# Nanobody mutations against a bacterial peptidase A2 domain-containing protein

Target, a bacterial peptidase A2 domain-containing protein: MGRVRTDIKVNGKKCWTLFDSGAENTYVRQEVACPLSPQKLPKTIKSHLGGKAHKITHSCRLDAIVEGKWVMVDAYIIDEIGFDKKKRQPYDILFGARAMQQWGMELNLKKEKVELPYYPEEFMEF

Starting nanobody, numbered sequentially like the target: EVQLVESGGGVVQPGGSLRLSCVASRIGYRLNWVAWYRQTPGNQRDWLATIFSDGIANYADSVKGRFTVSRDNAKNTVYLQMNSLRPEDTALYYCRDLTRDYWGQGTLVTVSS

Co-folded model of the target and the binder:
């Protein structure tokens, strides 16, 4: 699929975010994650990201505003995600496909935007 | 208002060891997650290691097996033990508290024959 880069808000702070439909999970860079009430995982997990293995020992709940809409996702805390050469800064968040599907998100590559056409305004549990 | 203070830098021969320390300038400020970085002239700061409040540590591949980060919570101090030092480890070394994004001024490590 594709990639879109944009700021999202986490606790009122802008976080430079890579939305990547090719990644299943969502990750938060360790330099950003400390105030997000991180929790130790019951076991260490390996994640292969950016051609490299990463040791994952902690997770957090990510509450974010994406295009004006609140979302919540489980995120793994990772040492590094990657560097945006054009913007000359690291990615703070990698927003994965599972979270995008959960919150009805689609990537508009032409406009370089995240859209939420299927955002769940209510949950129907019949 | 809070600054971190690194110490323990100096000149050492290749293959040598140094231990760096990181403390907070204000009495009563408890260090949380602490990360170590280094910087060479003309380059951005490179992440080396992070120690979490529970004592678990992560390392960059470039230093894994040679550097060890540790903490002594009773002394409110974080350490970076650097072994098997190489000339390419010559840099200004910084610690950073990730809760409030506080940095130190850096301590210089020079590895030369």
């Amino acid at each position: 699929m594709g990639r879109v880069r944009t700021d999202i808000k986490v606790n009122g702070k802008k976080c430079w975010t890579l939305f990547d439909s090719g990644a299943e999970n969502t990750y938060v860079r360790q330099e950003v994650a400390c105030p997000l009430s991180p929790q130790k995982l019951p076991k260490t997990i390996k994640s292969h990201l950016g051609g490299k293995a990463h040791k994952i020992t902690h997770s957090c709940r990510l509450d974010a505003i994406v295009e004006g809409k609140w979302v919540m996702v489980d995120a793994y805390i990772i040492d590094e995600i990657g560097f945006d050469k054009k913007k000359r800064q690291p990615y703070d968040i990698l927003f994965g496909a599972r979270a995008m599907q959960q919150w009805g998100m689609e990537l508009n590559l032409k406009k370089e935007k995240v859209e939420l056409p299927y955002y769940p305004e209510e949950f129907m549990e019949f | 208002e809070v600054q971190l203070v690194e110490s323990g830098g100096g000149v050492v021969q290749p293959g040598g060891s140094l231990r760096l320390s990181c403390v907070a300038s204000r009495i009563g400020y408890r260090l949380n997650w602490v990360a170590w970085y280094r910087q060479t002239p003309g380059n951005q700061r490179d992440w080396l290691a992070t120690i979490f409040s529970d004592g678990i540590a992560n390392y960059a591949d470039s230093v894994k097996g040679r550097f060890t980060v540790s903490r002594d919570n009773a002394k409110n101090t974080v350490y970076l033990q650097m072994n098997s030092l190489r000339p390419e480890d010559t840099a200004l070394y910084y610690c950073r508290d990730l809760t409030r994004d506080y940095w130190g001024q850096g301590t210089l490590v020079t590895v030369s024959s």

All structures and effects on binding described here were computed, and none has been tested experimentally.

## CDR2 and CDR3 contacts

The first mutant, p.Ile56Val, shortened a CDR2 side chain that rested against the target's Lys40, Thr57 and His58. Predicted affinity stood about level with that of the starting design, which remained the running best. Valine kept all three contacts, although binder Asn58 lost a hydrogen bond to the backbone of target Lys55. A smaller branched hydrocarbon apparently served this patch about equally well.

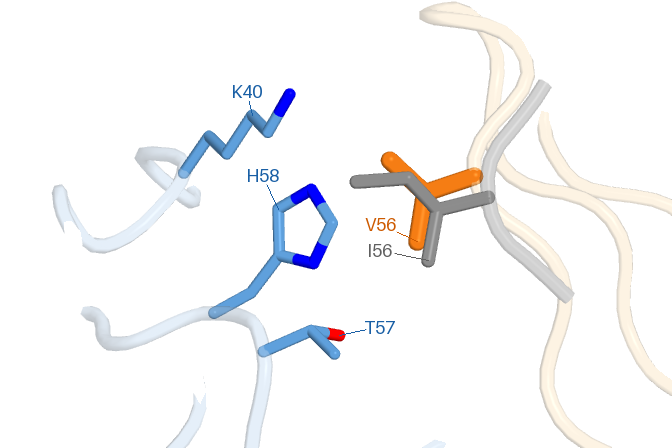
The p.Ile56Val site beside target Lys40, Thr57 and His58, with the old side chain gray, the new one orange and target residues blue. These views use one predicted model apiece and draw its polar contacts as dashes; the text follows the consensus of the predictions, so the two can differ.

Binder Asp54, also in CDR2, formed a hydrogen bond with target His58. Against the running best, p.Asp54Gln was predicted to be far weaker. No reliable binding pose emerged. Glutamine can form hydrogen bonds, but it is longer and uncharged, and either difference may have upset the pairing.

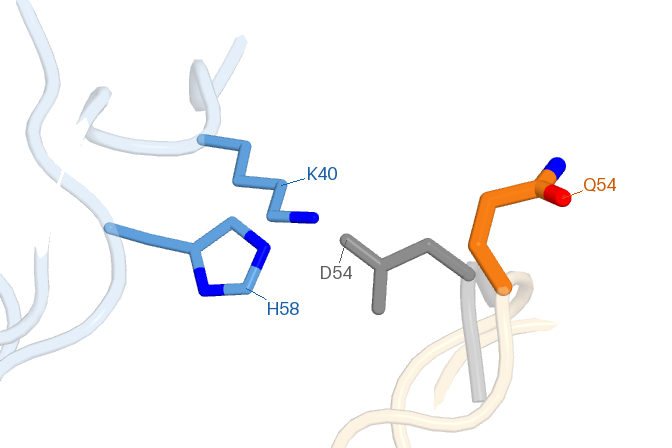
The p.Asp54Gln mutant laid onto the earlier design's pose, with target Lys40 and His58.

In CDR3, binder Leu98 packed against target Glu31. When introduced here, p.Leu98Thr severely impaired predicted binding. The mutant could not be placed on the target with confidence, perhaps because short, polar threonine could not cover the hydrocarbon portion of the glutamate.

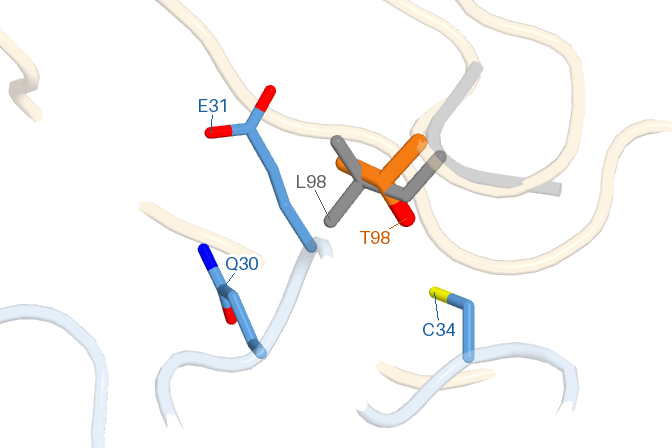
The p.Leu98Thr site with target Gln30, Glu31 and Cys34.

The mutation p.Ile56His put an imidazole ring in place of the isoleucine that touched target Lys40, Thr57 and His58. For modelled binding it was highly detrimental, and the complex had no dependable arrangement. Since valine had been tolerated, the patch probably suited a compact aliphatic group better than a flat, polar ring.

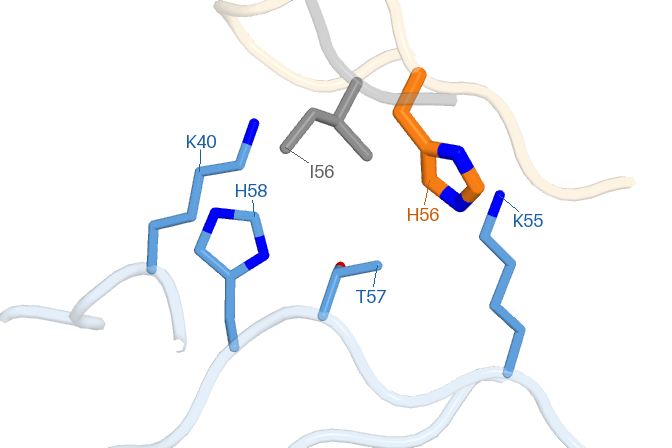
The p.Ile56His site with target Lys40, Lys55, Thr57 and His58.

## CDR1 and CDR3 near target Cys34

Binder Asn32 in CDR1 only grazed target Cys34, and p.Asn32Gly removed its side chain. Computed binding was essentially unchanged, and the running best kept its asparagine. Glycine made no persistent contact with the target, suggesting that the original side chain had contributed little.

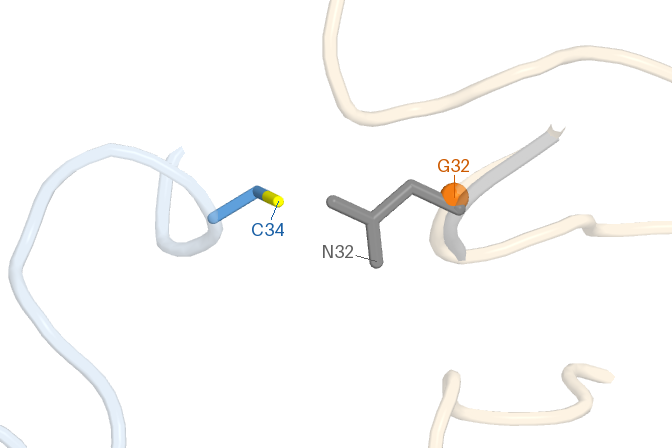
The p.Asn32Gly site with target Cys34.

With p.Leu98Asn, an amide replaced the leucine lying against target Glu31. The predicted outlook for binding was strongly negative, with no trustworthy pose. Asparagine branches at the same carbon as leucine, so the result suggested that this position needed nonpolar character as well as a suitable outline.

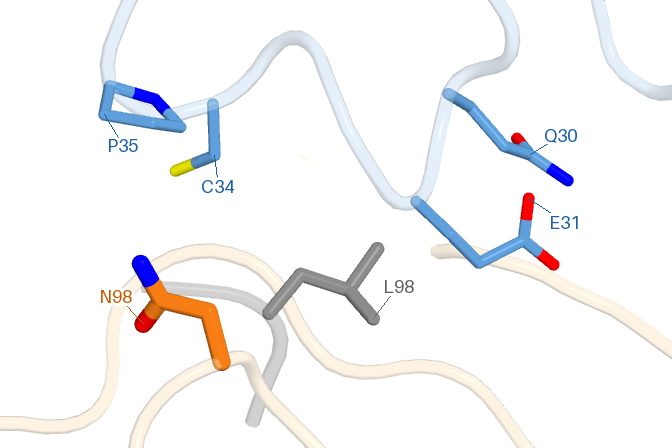
The p.Leu98Asn mutant laid onto the earlier design's pose, with target Gln30, Glu31, Cys34 and Pro35.

The mutation p.Leu98Arg exchanged the same Glu31-contacting leucine for a long, positive side chain. Predicted affinity fell far below that of the running best. The position of the nanobody became uncertain, so no salt bridge could be established. An opposite charge seemingly could not make up for leucine's fit.

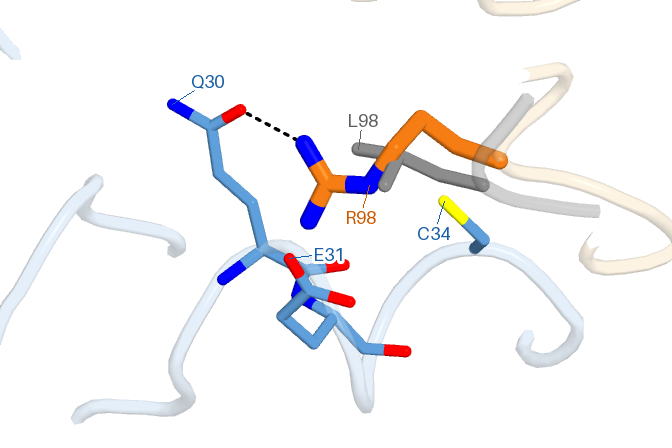
The p.Leu98Arg site with target Gln30, Glu31 and Cys34.

## Binder positions facing target His58, Glu31 and Cys34

In p.Asp54Val, a small hydrocarbon replaced the aspartate bonded to target His58. This mutant was computed to be much weaker than the running best and lacked a convincing pose. Valine's side chain cannot accept a hydrogen bond, which plausibly left the histidine without its partner.

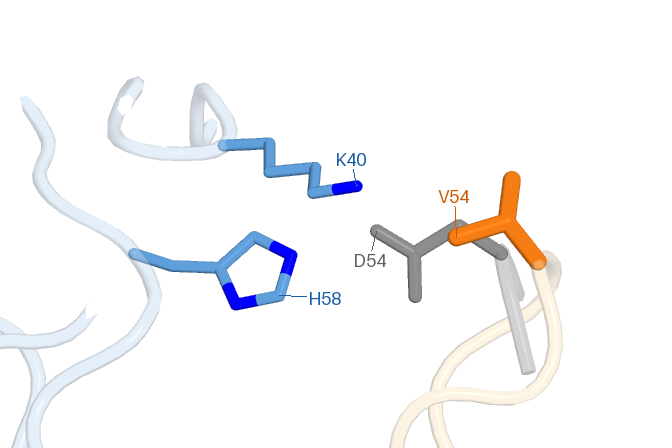
The p.Asp54Val mutant laid onto the earlier design's pose, with target Lys40 and His58.

Introducing p.Leu98Tyr, which set a phenol ring where leucine had met target Glu31, greatly impaired modelled binding. Its contacts could not be assigned reliably. The rigid ring may have been too large for a space that leucine filled comfortably.

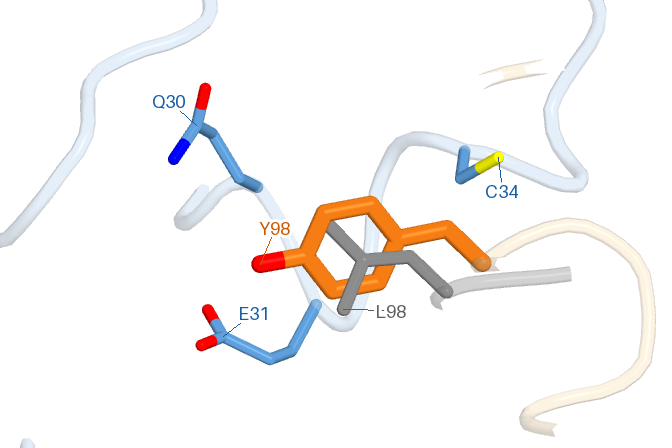
The p.Leu98Tyr site with target Gln30, Glu31 and Cys34.

The neighboring CDR3 residue, Thr99, made only marginal contact with target Cys34. For predicted binding, p.Thr99Gly was highly beneficial, and this mutant became the running best. Glycine also just brushed Cys34, while binder Arg96 no longer lay close to the like-charged target Arg29. Reduced repulsion may have helped, as may the backbone freedom of glycine, but the direct contact did not explain the gain.

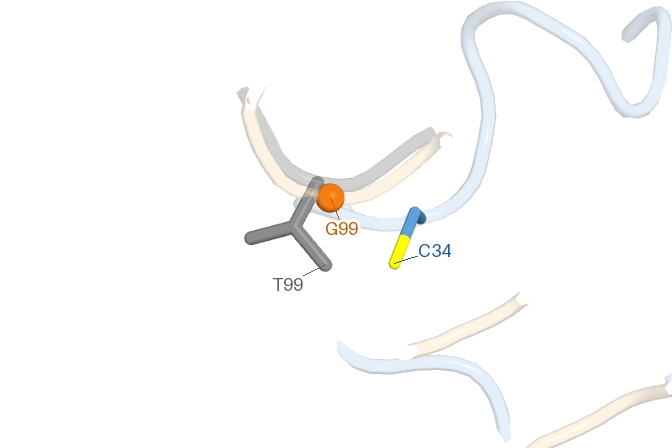
The p.Thr99Gly site with target Cys34.

On the Gly99 background, p.Asp54Arg reversed the charge of the residue that hydrogen-bonded to target His58. Expected binding was sharply reduced, and no credible complex resulted. Arginine is long and a hydrogen-bond donor, probably a poor substitute for a short acceptor, particularly with target Lys40 nearby.

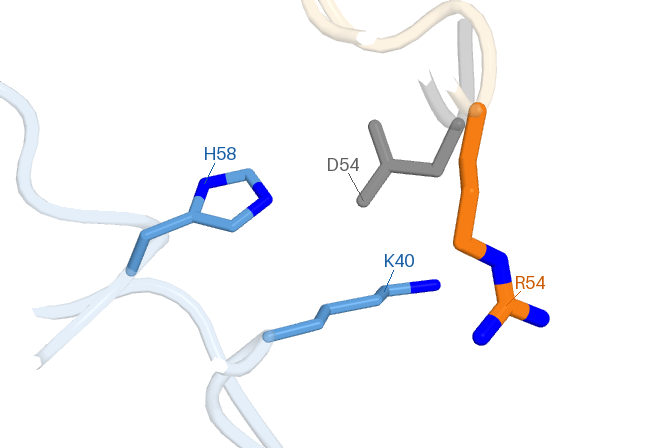
The p.Asp54Arg mutant laid onto the earlier design's pose, with target Lys40 and His58.

In the running best, binder Asn32 now packed against target Cys34. The computed outlook for p.Asn32Phe was strongly negative. Phenylalanine still touched Cys34, but binder Trp33 lost contact with target Ala33, and binder Asn58 lost its hydrogen bond to the target Lys55 backbone. Given the earlier tolerance of glycine, added bulk had probably nudged the nanobody away from other contacts.

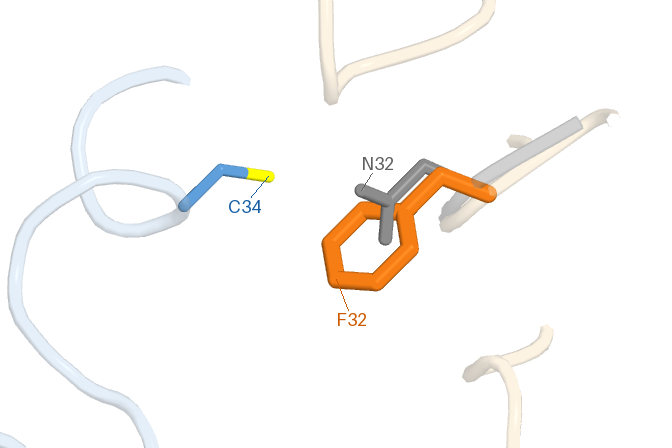
The p.Asn32Phe site with target Cys34.

The mutation p.Asp54His offered target His58 another histidine in place of its aspartate partner. Modelled affinity stood far below that of the running best, and the pose was again unresolved. Amide, aliphatic, basic and imidazole side chains had all fared poorly here, pointing to a need for aspartate's short reach and negative charge.

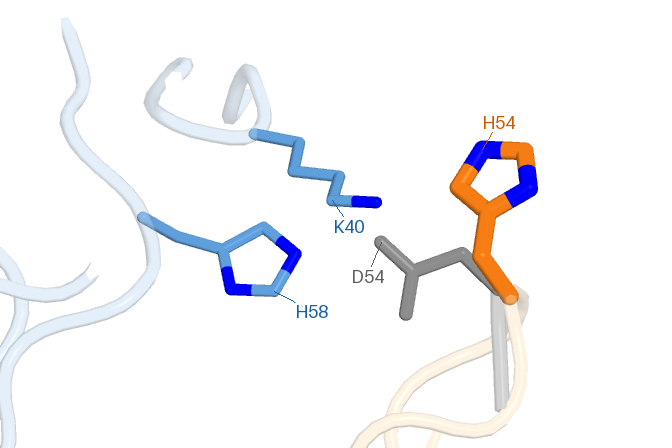
The p.Asp54His mutant laid onto the earlier design's pose, with target Lys40 and His58.

## The Gln30–Glu31 patch and the Lys55 strand

With p.Leu98Phe, the leucine against target Glu31 became a nonpolar ring. The mutant was predicted to be weaker than the running best. Phenylalanine reached both Gln30 and Glu31 on the target, and binder Arg96 again approached target Arg29. The wider contact brought no benefit, perhaps because accommodating the ring shifted CDR3.

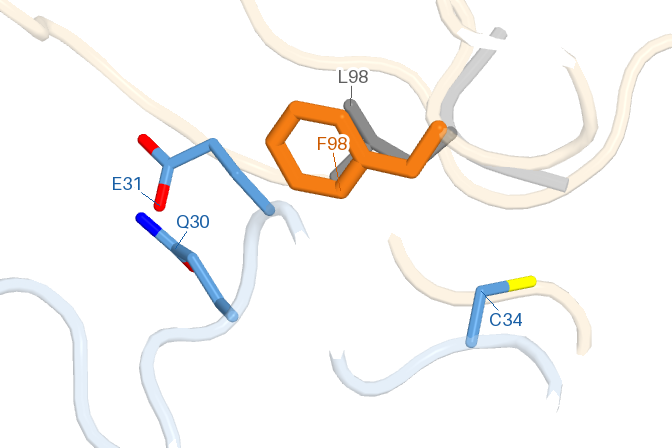
The p.Leu98Phe site in the Gly99 background, with target Gln30, Glu31 and Cys34.

Binder Ala57 in CDR2 used its backbone to form a hydrogen bond with target Lys55. Introducing p.Ala57Arg improved predicted binding, and the mutation joined Gly99 in the running best. The backbone bond persisted and the arginine side chain gained no target contact, so the contacts left the improvement unexplained. Binder Arg96 also returned to the vicinity of target Arg29, suggesting that this like-charge pair was not decisive.

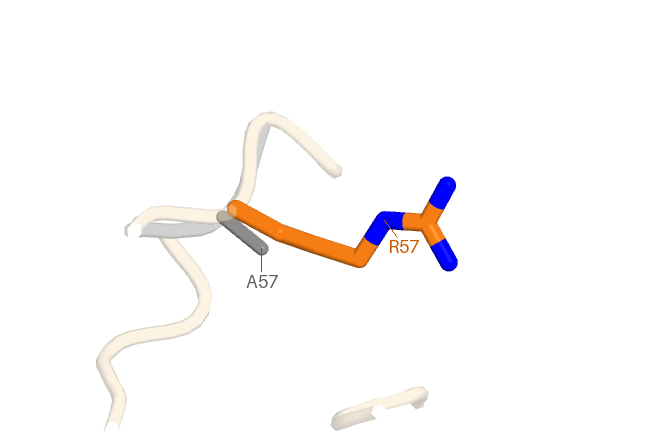
The p.Ala57Arg site, with no target residue close enough to be drawn.

The mutation p.Leu98Phe was then made in the design carrying Arg57 and Gly99, where leucine still lay against target Glu31. It was highly detrimental to computed binding, and this time no reliable pose was found. The loss in both backgrounds supported the inference that leucine's shape mattered along with its hydrophobicity.

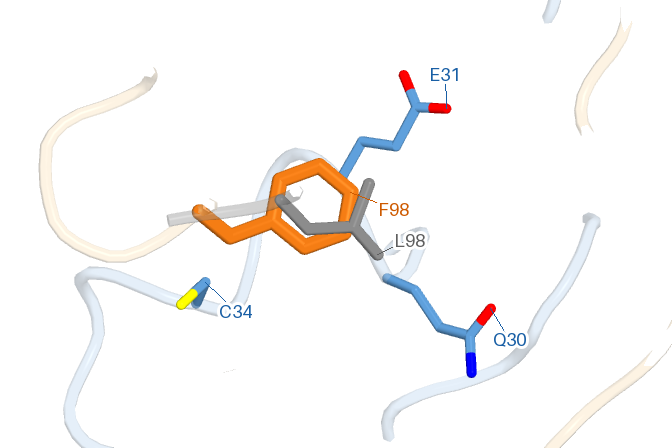
The p.Leu98Phe site in the Arg57 and Gly99 background, with target Gln30, Glu31 and Cys34.

Binder Thr50 in CDR2 formed a hydrogen bond with target Gln30. Predicted binding improved after p.Thr50Ile, and this mutant became the running best. Isoleucine gave up the hydrogen bond and packed against Gln30 instead. Because water competes for polar groups, the bond may have been worth less than the added nonpolar contact.

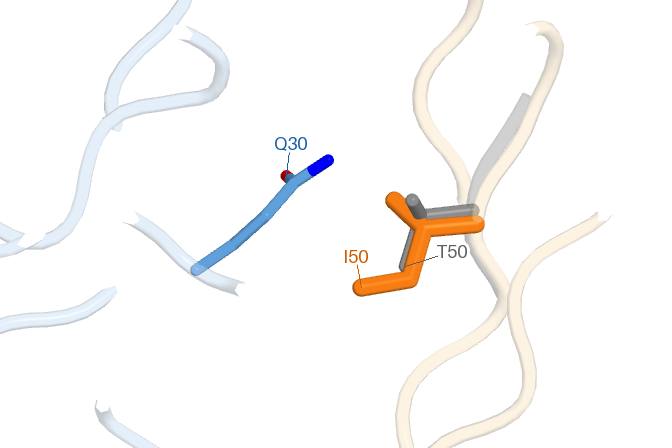
The p.Thr50Ile site with target Gln30.

## What the target wants from a binder

The best design overall carried p.Thr50Ile/p.Ala57Arg/p.Thr99Gly. It had a confidently modelled interface and was predicted to bind far better than the starting nanobody.

Final sequence: EVQLVESGGGVVQPGGSLRLSCVASRIGYRLNWVAWYRQTPGNQRDWLAIIFSDGIRNYADSVKGRFTVSRDNAKNTVYLQMNSLRPEDTALYYCRDLGRDYWGQGTLVTVSS

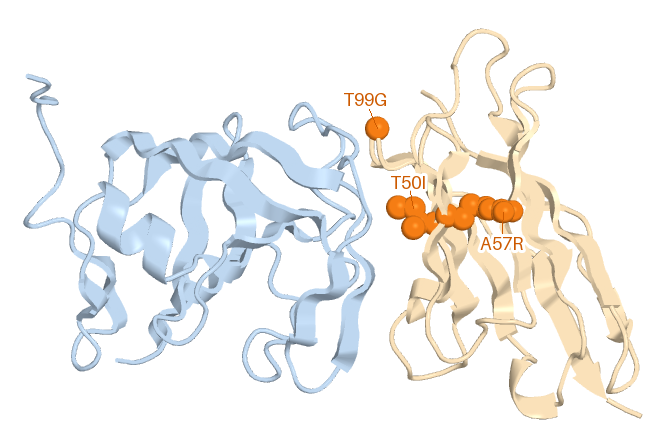
The final complex, with the target pale blue, the binder pale orange and side chains that differ from the start as orange spheres.

Several of its contacts came from positions that were never mutated, so their preferences remained untested. Binder Trp33 lay against target Ala33, Cys34, Pro38 and Ile77, Trp47 against Gln30 and Asp79, Phe52 against His58, and Gln44 against Phe83. Binder Tyr37 hydrogen-bonded to target Glu31, which Arg96 also touched.

Among the binder positions tested, the predictions favored aspartate at 54 to pair with target His58, and leucine at 98 to cover target Glu31. They favored compact aliphatic side chains elsewhere too: isoleucine at 50 against target Gln30, and isoleucine or valine at 56 against target Lys40, Thr57 and His58. Glycine at 99 and arginine at 57 were also preferred, for less certain reasons.

The predictions argued against replacing Asp54, against polar, charged or aromatic residues at 98, and against histidine at 56 or a bulky ring at 32. Even where this target presented polar residues, it often appeared to prefer a well-fitted hydrocarbon, with His58 also calling for an acidic partner.